Scientist: The target is small ribosomal subunit protein bS6 from a Planctomycetota bacterium.

Target sequence: MADLMPELRGDIEPKPRLYEGMFIVDINRVGTDDRSVKRAVHSLLEKHGAKVLVSTRWAEREFCYPIKKQTRGIYHLVYFECKPEKIAEIKRDCYLSGDILRVMMLRVKRVPDKVALPDGGSLELDKERTTI

Starting antibody Fv: VH: DVQLQESGPSLVKPSQTLSLTCSVTGDSNPDGGRSWIRKFPGNRLEYMGYVLDEDDTFYNPSLKSRISITRDTSKNQYYLDLNSVTTEDTATYYCANGFLDYWGQGTLVTVSA VL: DIVLTQSPATLSVTPGNSVSLSCRASQSVGYNLHWYQQKSHESPRLLIKYADIRESGIPSRFRGRGRGTRFRLSINSVETEDFGMYFCQQFYSDPNTFGGGTKLEIK

Folding the sequences together gives this model.
Amino acid sequence: MADLMPELRGDIEPKPRLYEGMFIVDINRVGTDDRSVKRAVHSLLEKHGAKVLVSTRWAEREFCYPIKKQTRGIYHLVYFECKPEKIAEIKRDCYLSGDILRVMMLRVKRVPDKVALPDGGSLELDKERTTI
Amino acid sequence: DVQLQESGPSLVKPSQTLSLTCSVTGDSNPDGGRSWIRKFPGNRLEYMGYVLDEDDTFYNPSLKSRISITRDTSKNQYYLDLNSVTTEDTATYYCANGFLDYWGQGTLVTVSA
Amino acid sequence: DIVLTQSPATLSVTPGNSVSLSCRASQSVGYNLHWYQQKSHESPRLLIKYADIRESGIPSRFRGRGRGTRFRLSINSVETEDFGMYFCQQFYSDPNTFGGGTKLEIK
């Protein structure tokens, strides 16, 4: 590997990468209104320098198996930019918090125009709603 | 409903180790973090640290290597050890869940010779 | 460490009147700020999470607002059960820190 060469090009520092995050939110602790759900999710992301690009409810579902003794929750979908070294810290904060039952984060190349829903439909993503 | 209860000695001599237990009942998130906080005379609160599991802990740098927080998941109990105490460690000690939305009743620990 | 400065230190009020408590952070904490009430001989009780989301079971007369470095807790029409200590707490940066508290007492 020619890793010394990246340092000369100014790209040796970890750069923010784009992530898709699915946050399963405990509705008994947070409620179901969008403001409360977004506050619980965005507070954890933003404290680690993440920039939220898209934030939307994906589903509210009954679980096939209880998650931490809960039978339903809100699946909240987020696209965000974050330095890769912060992902473990975000996961740790979710486990500290009881507001997030589960988090799944995946590095992606772009924010899609739409995403599949669990029941076969699709959800159109509106990037302008999440910028302010 | 989540309930937390601190237990341990109310009096500890200087240079000894303060050891407290937090017993948790009614918790639907047994894998969540547990925190220790103390309140000094004069109402100053200090966050001491948390444990998620044996290798995933955080300790306030102000306590350096004096502090250890551990857990026994099978008993749903969490432990605080604070070594080499002085009278400045006299405080009410609380356990809480990770985001501090549920707190125990607190236990006063006095450190005196 | 992020310093939280609460003011005033003591606030004397006649029941029925409204008050506003201040918490200022030494650097931005975004919305990562909680408000607690602690009455004599009790443990802290969470009132407001994420700066402005009222915890379940908390009366609507309690309202939080703010973002970044300046936060306020308002209590409309204070009731006798509201007297006690109020703390802000940030969880933006480790270690978590607390403000010095505001004592709300009867006038």

Colleague: Every structure and binding outcome here is a prediction from a modelled interface, not a measurement.

Scientist: Numbering each chain sequentially, the first candidate has aspartate in place of light Ile53, a CDR-L2 residue lying against the target's Arg35, Ser36 and Arg39. What happens?

Colleague: Predicted affinity falls sharply, and no reliable binding arrangement emerges. An acid looks suited to two arginines, but this helix probably needs the isoleucine's nonpolar bulk, and light Asp52 already pairs with both charges. The starting design remains the incumbent.

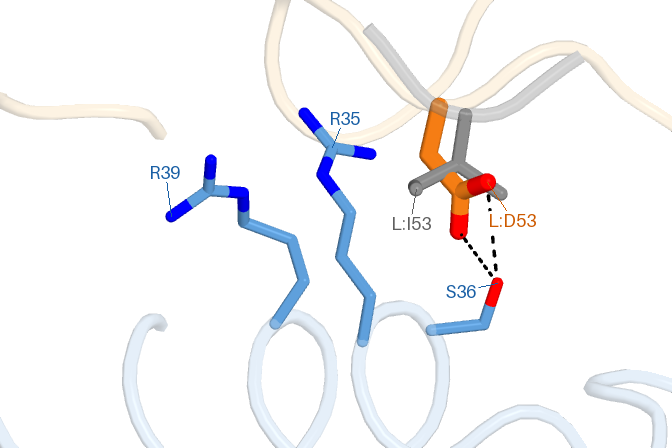
Aspartate in place of light Ile53 near target Arg35, Ser36 and Arg39, with the old side chain gray, the new one orange and target residues blue. Dashes in these pictures mark polar contacts in a single prediction; some don't hold up in repeat predictions, and the text doesn't count them.

Scientist: Next come valine in place of heavy Gly32, which grazes target Tyr95, and glutamine in place of light Asn32, which sits against target Ser43 and hydrogen-bonds to its backbone.

Colleague: This candidate scores far below the incumbent and cannot be placed with confidence. Both residues grow, so crowding is plausible, but neither mutation can be singled out.

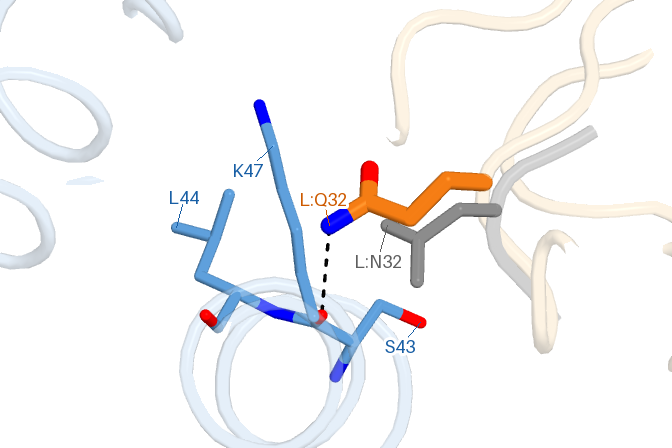
Glutamine in place of light Asn32, with target Ser43, Leu44 and Lys47.

Scientist: What about tyrosine in place of heavy Ser28, with leucine in place of heavy Tyr50? The serine skims the target loop from Lys68 to Gln70, while Tyr50 rests on target Arg92 and Leu96.

Colleague: The pair is predicted to be strongly deleterious, with no dependable pose. Losing the broad ring against that helix could explain it, though this candidate alone cannot separate the mutations.

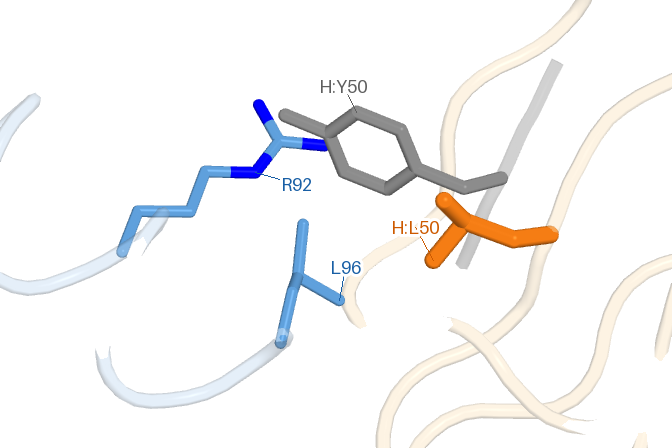
Leucine in place of heavy Tyr50, with target Arg92 and Leu96.

Scientist: Suppose we have tryptophan in place of both heavy Asn29 and light Lys49. The asparagine hydrogen-bonds to target Lys68. The lysine, a framework residue, bonds to the backbone of target Arg29 and forms a salt bridge with target Asp99.

Colleague: That comes out far behind in the prediction, and the complex is uncertain. Two bulky rings replace specific polar partners, so lost bonds and crowding may both contribute.

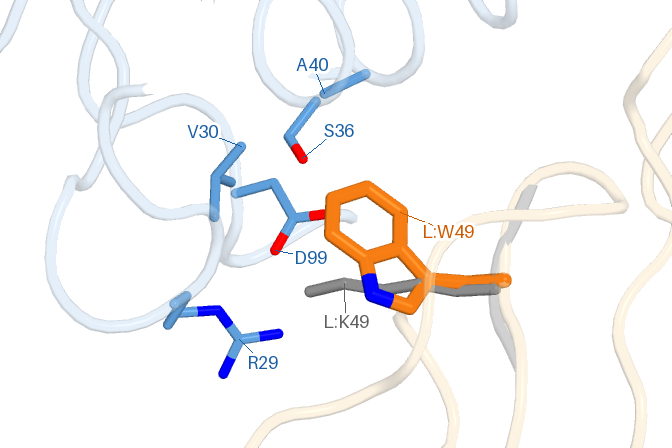
Tryptophan in place of light Lys49, laid onto the earlier design's pose, with target Arg29, Val30 and Asp99.

Scientist: And tyrosine in place of heavy Ser28 alone, at the edge of the target's Lys68 loop?

Colleague: It is predicted to be neutral, so the incumbent stays. The tyrosine finds no lasting contact, although heavy Phe99 gains a backbone hydrogen bond with target Leu96 and light Lys49 settles against target Asp99. This points to leucine in place of heavy Tyr50 as the likely problem in the earlier pair.

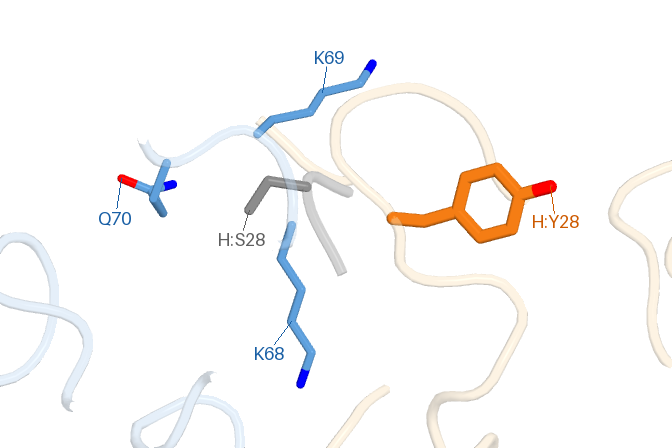
Tyrosine in place of heavy Ser28, with target Lys68, Lys69 and Gln70.

Scientist: Now take leucine in place of heavy Asp56 and phenylalanine in place of light Tyr50. The aspartate forms a salt bridge with target Arg92. The tyrosine covers target Arg39, Ala40 and Ser43 and hydrogen-bonds to target Asp99.

Colleague: Predicted affinity falls steeply, leaving no trustworthy pose. Leucine cannot make the salt bridge, and phenylalanine lacks the bonding hydroxyl. Either loss, or both, could be responsible.

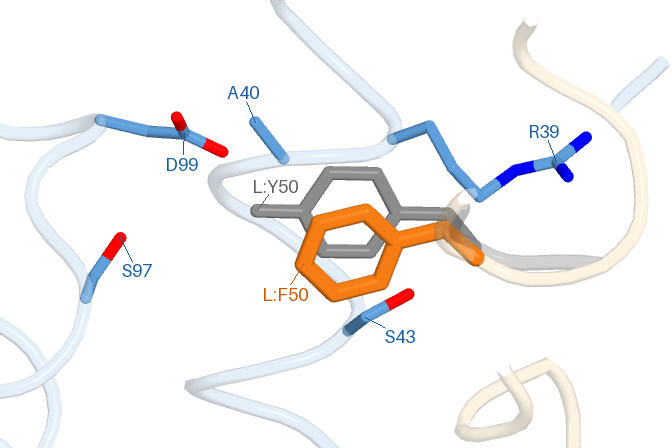
Phenylalanine in place of light Tyr50, with target Arg39, Ala40, Ser43 and Asp99.

Scientist: How does asparagine in place of heavy Asp53 fare? That CDR-H2 residue has no consistent contact with the target.

Colleague: It comes out ahead in the prediction and becomes the incumbent. The asparagine makes no consistent contact either, so contacts do not explain the gain. Removing a charge from an acidic loop might ease repulsion within it.

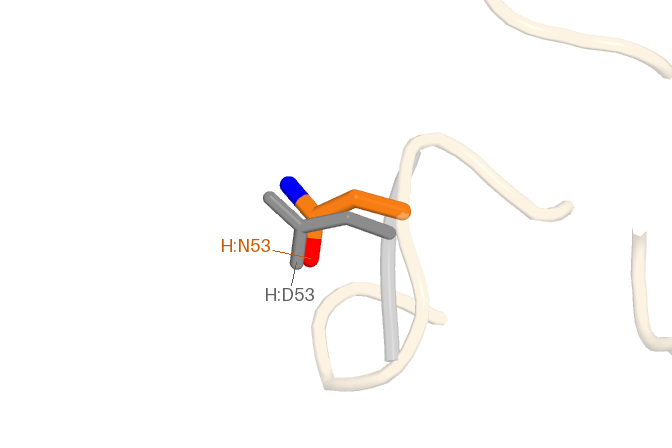
Asparagine in place of heavy Asp53, with no target residue close enough to draw.

Scientist: On that background, what does serine in place of light Asn32 do, where the asparagine bonds to the backbone of target Ser43?

Colleague: It scores below the incumbent. Serine only brushes target Ser43 and Lys47, and the hydrogen bond is gone, though heavy Phe99 gains a backbone bond with target Leu96. Serine seems too short to fill this spot.

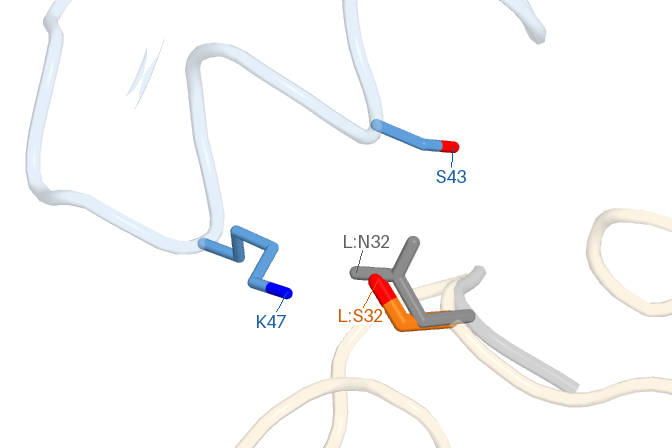
Serine in place of light Asn32, with target Ser43 and Lys47.

Scientist: Next is phenylalanine in place of light Asn96, a CDR-L3 residue without a regular partner on the target.

Colleague: Predicted affinity rises, and the mutation is carried forward. The ring has no stable target contact in this model. Elsewhere, heavy Phe99 gains a backbone bond with target Leu96 and heavy Asp101 leans on target Arg29, while heavy Asp56 loses its packing against target Arg92. The benefit may be indirect, through the seating of nearby loops.

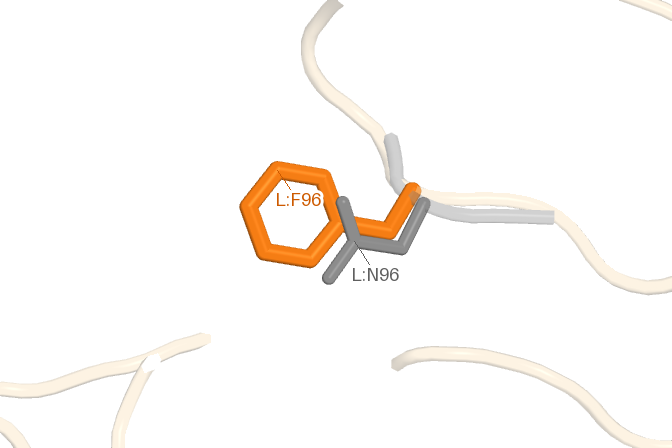
Phenylalanine in place of light Asn96, with no target residue near enough to show.

Scientist: What about aspartate in place of both heavy Gly33 and light Lys49? The glycine lightly touches target Tyr95 and Leu96. The lysine pairs with target Asp99 and bonds to the backbone of target Arg29, but lies near that arginine's positive charge.

Colleague: The candidate scores far below the incumbent, with no credible pose. An acid at light 49 would probably repel target Asp99, and heavy 33 may lack room for a side chain. Their shares of the loss are unknown.

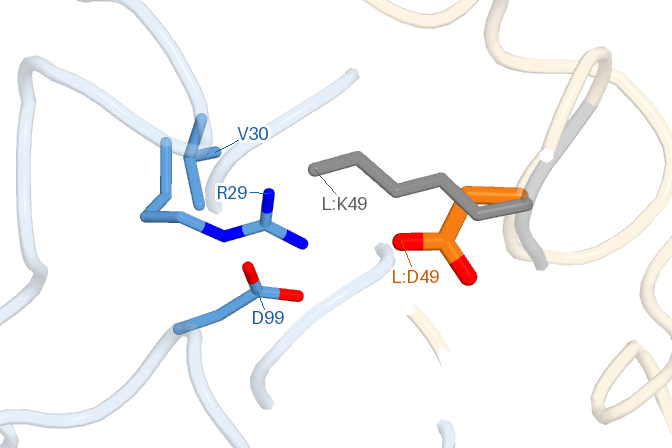
Aspartate in place of light Lys49, laid onto the earlier design's pose, with target Arg29, Val30 and Asp99.

Scientist: And leucine in place of heavy Gly32, which only just reaches target Tyr95?

Colleague: Predicted affinity is about level, so the incumbent stands. The leucine meets target Leu96 and heavy Asp31 meets target Tyr95, while heavy Asp101 loses its packing against target Arg29. A larger residue apparently fits, but the changes may cancel.

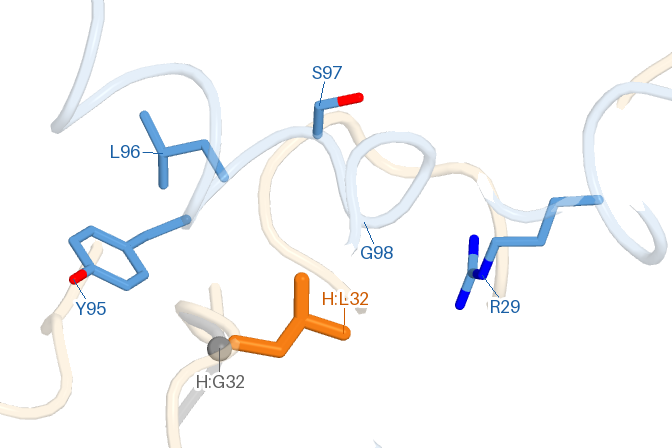
Leucine in place of heavy Gly32, with target Arg29 and Tyr95 through Gly98.

Scientist: Another candidate has alanine in place of that same heavy Gly32, plus leucine in place of light Asn32, which now contacts target Lys47 as well as bonding to target Ser43.

Colleague: The pair is predicted to be beneficial, and both mutations join the incumbent. The leucine lies against target Ser43 and Lys47 without the hydrogen bond, while the alanine skims target Tyr95, Leu96 and Gly98. Heavy Asp31 gains a salt bridge with target Lys68, and heavy Gly33 takes over from heavy Phe99 in bonding to the backbone of target Leu96. Nonpolar filling at light 32 or a reseated CDR-H1 could be the reason, but neither mutation is isolated.

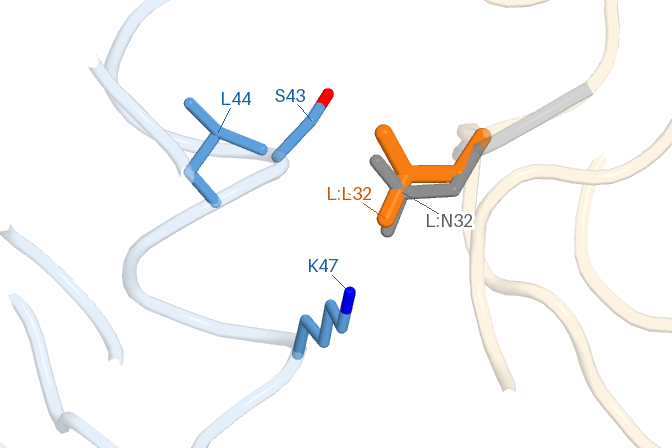
Leucine in place of light Asn32, with target Ser43, Leu44 and Lys47.

Scientist: In CDR-H3, what follows from threonine in place of heavy Gly98? The glycine makes glancing contact with target Arg29 and Leu96 through Gly98.

Colleague: It comes out behind in the prediction. Threonine presses on target Leu96, but the salt bridge from heavy Asp31 disappears, as do the backbone bonds from heavy Gly33 to target Leu96 and heavy Phe99 to target Ser97. The branched side chain probably holds the backbones apart.

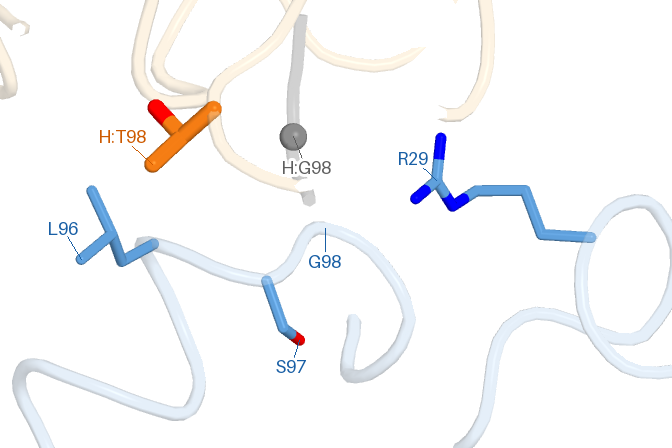
Threonine in place of heavy Gly98, with target Arg29, Leu96, Ser97 and Gly98.

Scientist: Then there is aspartate in place of heavy Tyr102, which rests against target Arg29.

Colleague: That scores about the same as the incumbent and is not kept. A salt bridge with Arg29 replaces the ring's contact, apparently an even trade.

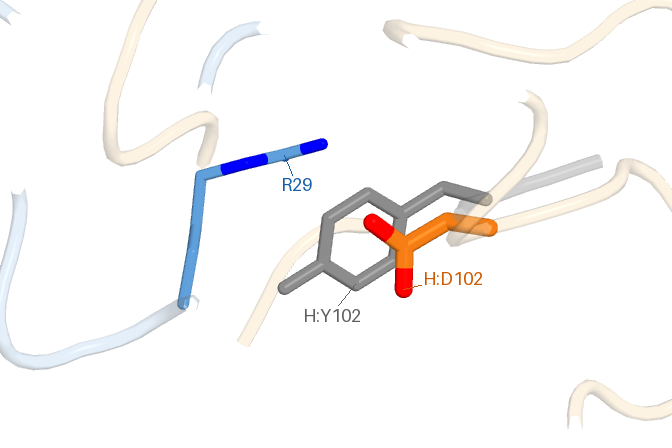
Aspartate in place of heavy Tyr102, with target Arg29.

Scientist: Consider asparagine in place of heavy Leu52 with glutamate in place of light Tyr31. The leucine touches target Arg92, Tyr95 and Leu96, and the tyrosine lies along target Arg39.

Colleague: Predicted affinity falls a long way. The glutamate forms a salt bridge with Arg39, but the asparagine hardly reaches Arg92, and heavy Asp56 loses its hold on that arginine. The backbone bond from heavy Gly33 also shifts from target Leu96 to Tyr95. Disruption of this patch plausibly outweighs the new charge pair, though the glutamate may carry its own cost.

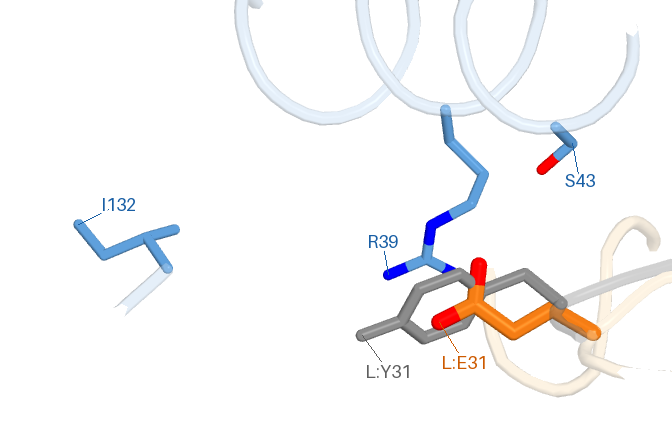
Glutamate in place of light Tyr31, with target Arg39, Ser43 and Ile132.

Scientist: What of glycine in place of heavy Asn97, which grazes target Arg29, and lysine in place of light Tyr92, which sits against target Lys47?

Colleague: Together they are predicted to be deleterious. The lysine still contacts Lys47, but heavy Asp31 lets go of target Lys68 and heavy Gly33 loses its backbone bond. New contacts with target Asp93 and Arg39 seem not to compensate. Like charges at Lys47 or a looser CDR-H3 could each be the cause.

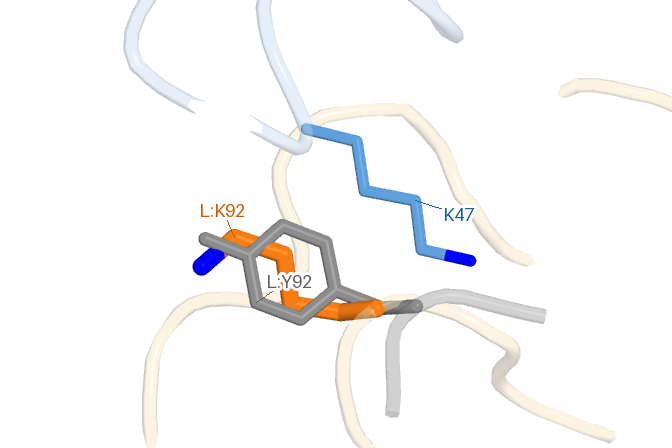
Lysine in place of light Tyr92, with target Lys47.

Scientist: And glutamine in place of heavy Asn29? In the incumbent, the asparagine bonds to the backbone of target Gly98 and touches target Leu101.

Colleague: It scores below the incumbent. Glutamine keeps those contacts, adds a hydrogen bond to target Asp26 and reaches target Lys68. However, heavy Asp31 loses its packing against Lys68, heavy Tyr50 loses its packing against target Arg92, and the heavy Gly33 backbone bond breaks. The longer side chain probably gains its contacts by displacing others.

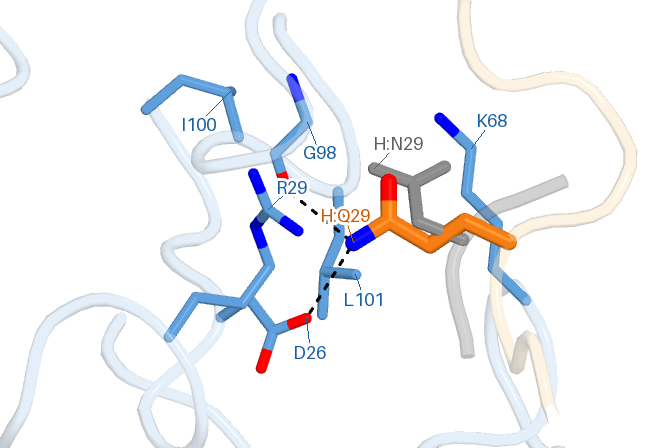
Glutamine in place of heavy Asn29, with target Asp26, Lys68, Gly98 and Leu101.

Scientist: Which design is best overall?

Colleague: It has alanine in place of heavy Gly32, asparagine in place of heavy Asp53, leucine in place of light Asn32 and phenylalanine in place of light Asn96. Its predicted affinity is far above the start's, with a confidently modelled interface in which light Phe96 now reaches target Leu96.

Final design: VH: DVQLQESGPSLVKPSQTLSLTCSVTGDSNPDAGRSWIRKFPGNRLEYMGYVLNEDDTFYNPSLKSRISITRDTSKNQYYLDLNSVTTEDTATYYCANGFLDYWGQGTLVTVSA VL: DIVLTQSPATLSVTPGNSVSLSCRASQSVGYLLHWYQQKSHESPRLLIKYADIRESGIPSRFRGRGRGTRFRLSINSVETEDFGMYFCQQFYSDPFTFGGGTKLEIK

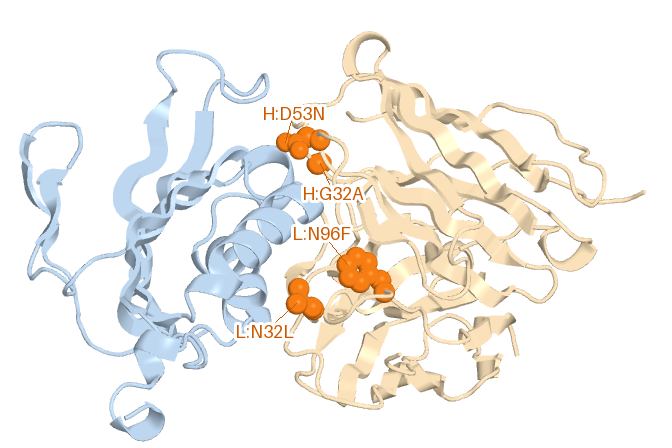
The whole final complex, with the target pale blue, the binder pale orange and side chains that differ from the start as orange spheres.

Scientist: So what does this target want from a binder?

Colleague: The predictions favor aromatic and nonpolar side chains around target Leu96, supplied by heavy Tyr50, Leu52 and Phe99 and light Phe96. Along the target helix from Arg35 to Lys47, they favor similar coverage from light Tyr31, Leu32, Tyr50, Ile53 and Tyr92. Complementary charges border these patches: heavy Asp31, Asp56 and Asp101 meet target Lys68, Arg92 and Arg29 respectively, light Asp52 meets target Arg35 and Arg39, and light Lys49 meets target Asp99.

They also favor close backbone approach to target Leu96 through Gly98, with glycine at heavy 98 and probably heavy 33, and asparagine at heavy 29. Away from the contacts, neutral asparagine is preferred to aspartate at heavy 53.

They disfavor shortening light 32 to serine, and adding bulk that costs backbone bonds. Trading a well-seated nonpolar or aromatic residue for an acid near an arginine is neutral at best in these predictions. Preferences drawn only from paired mutations or modelled contacts are less certain.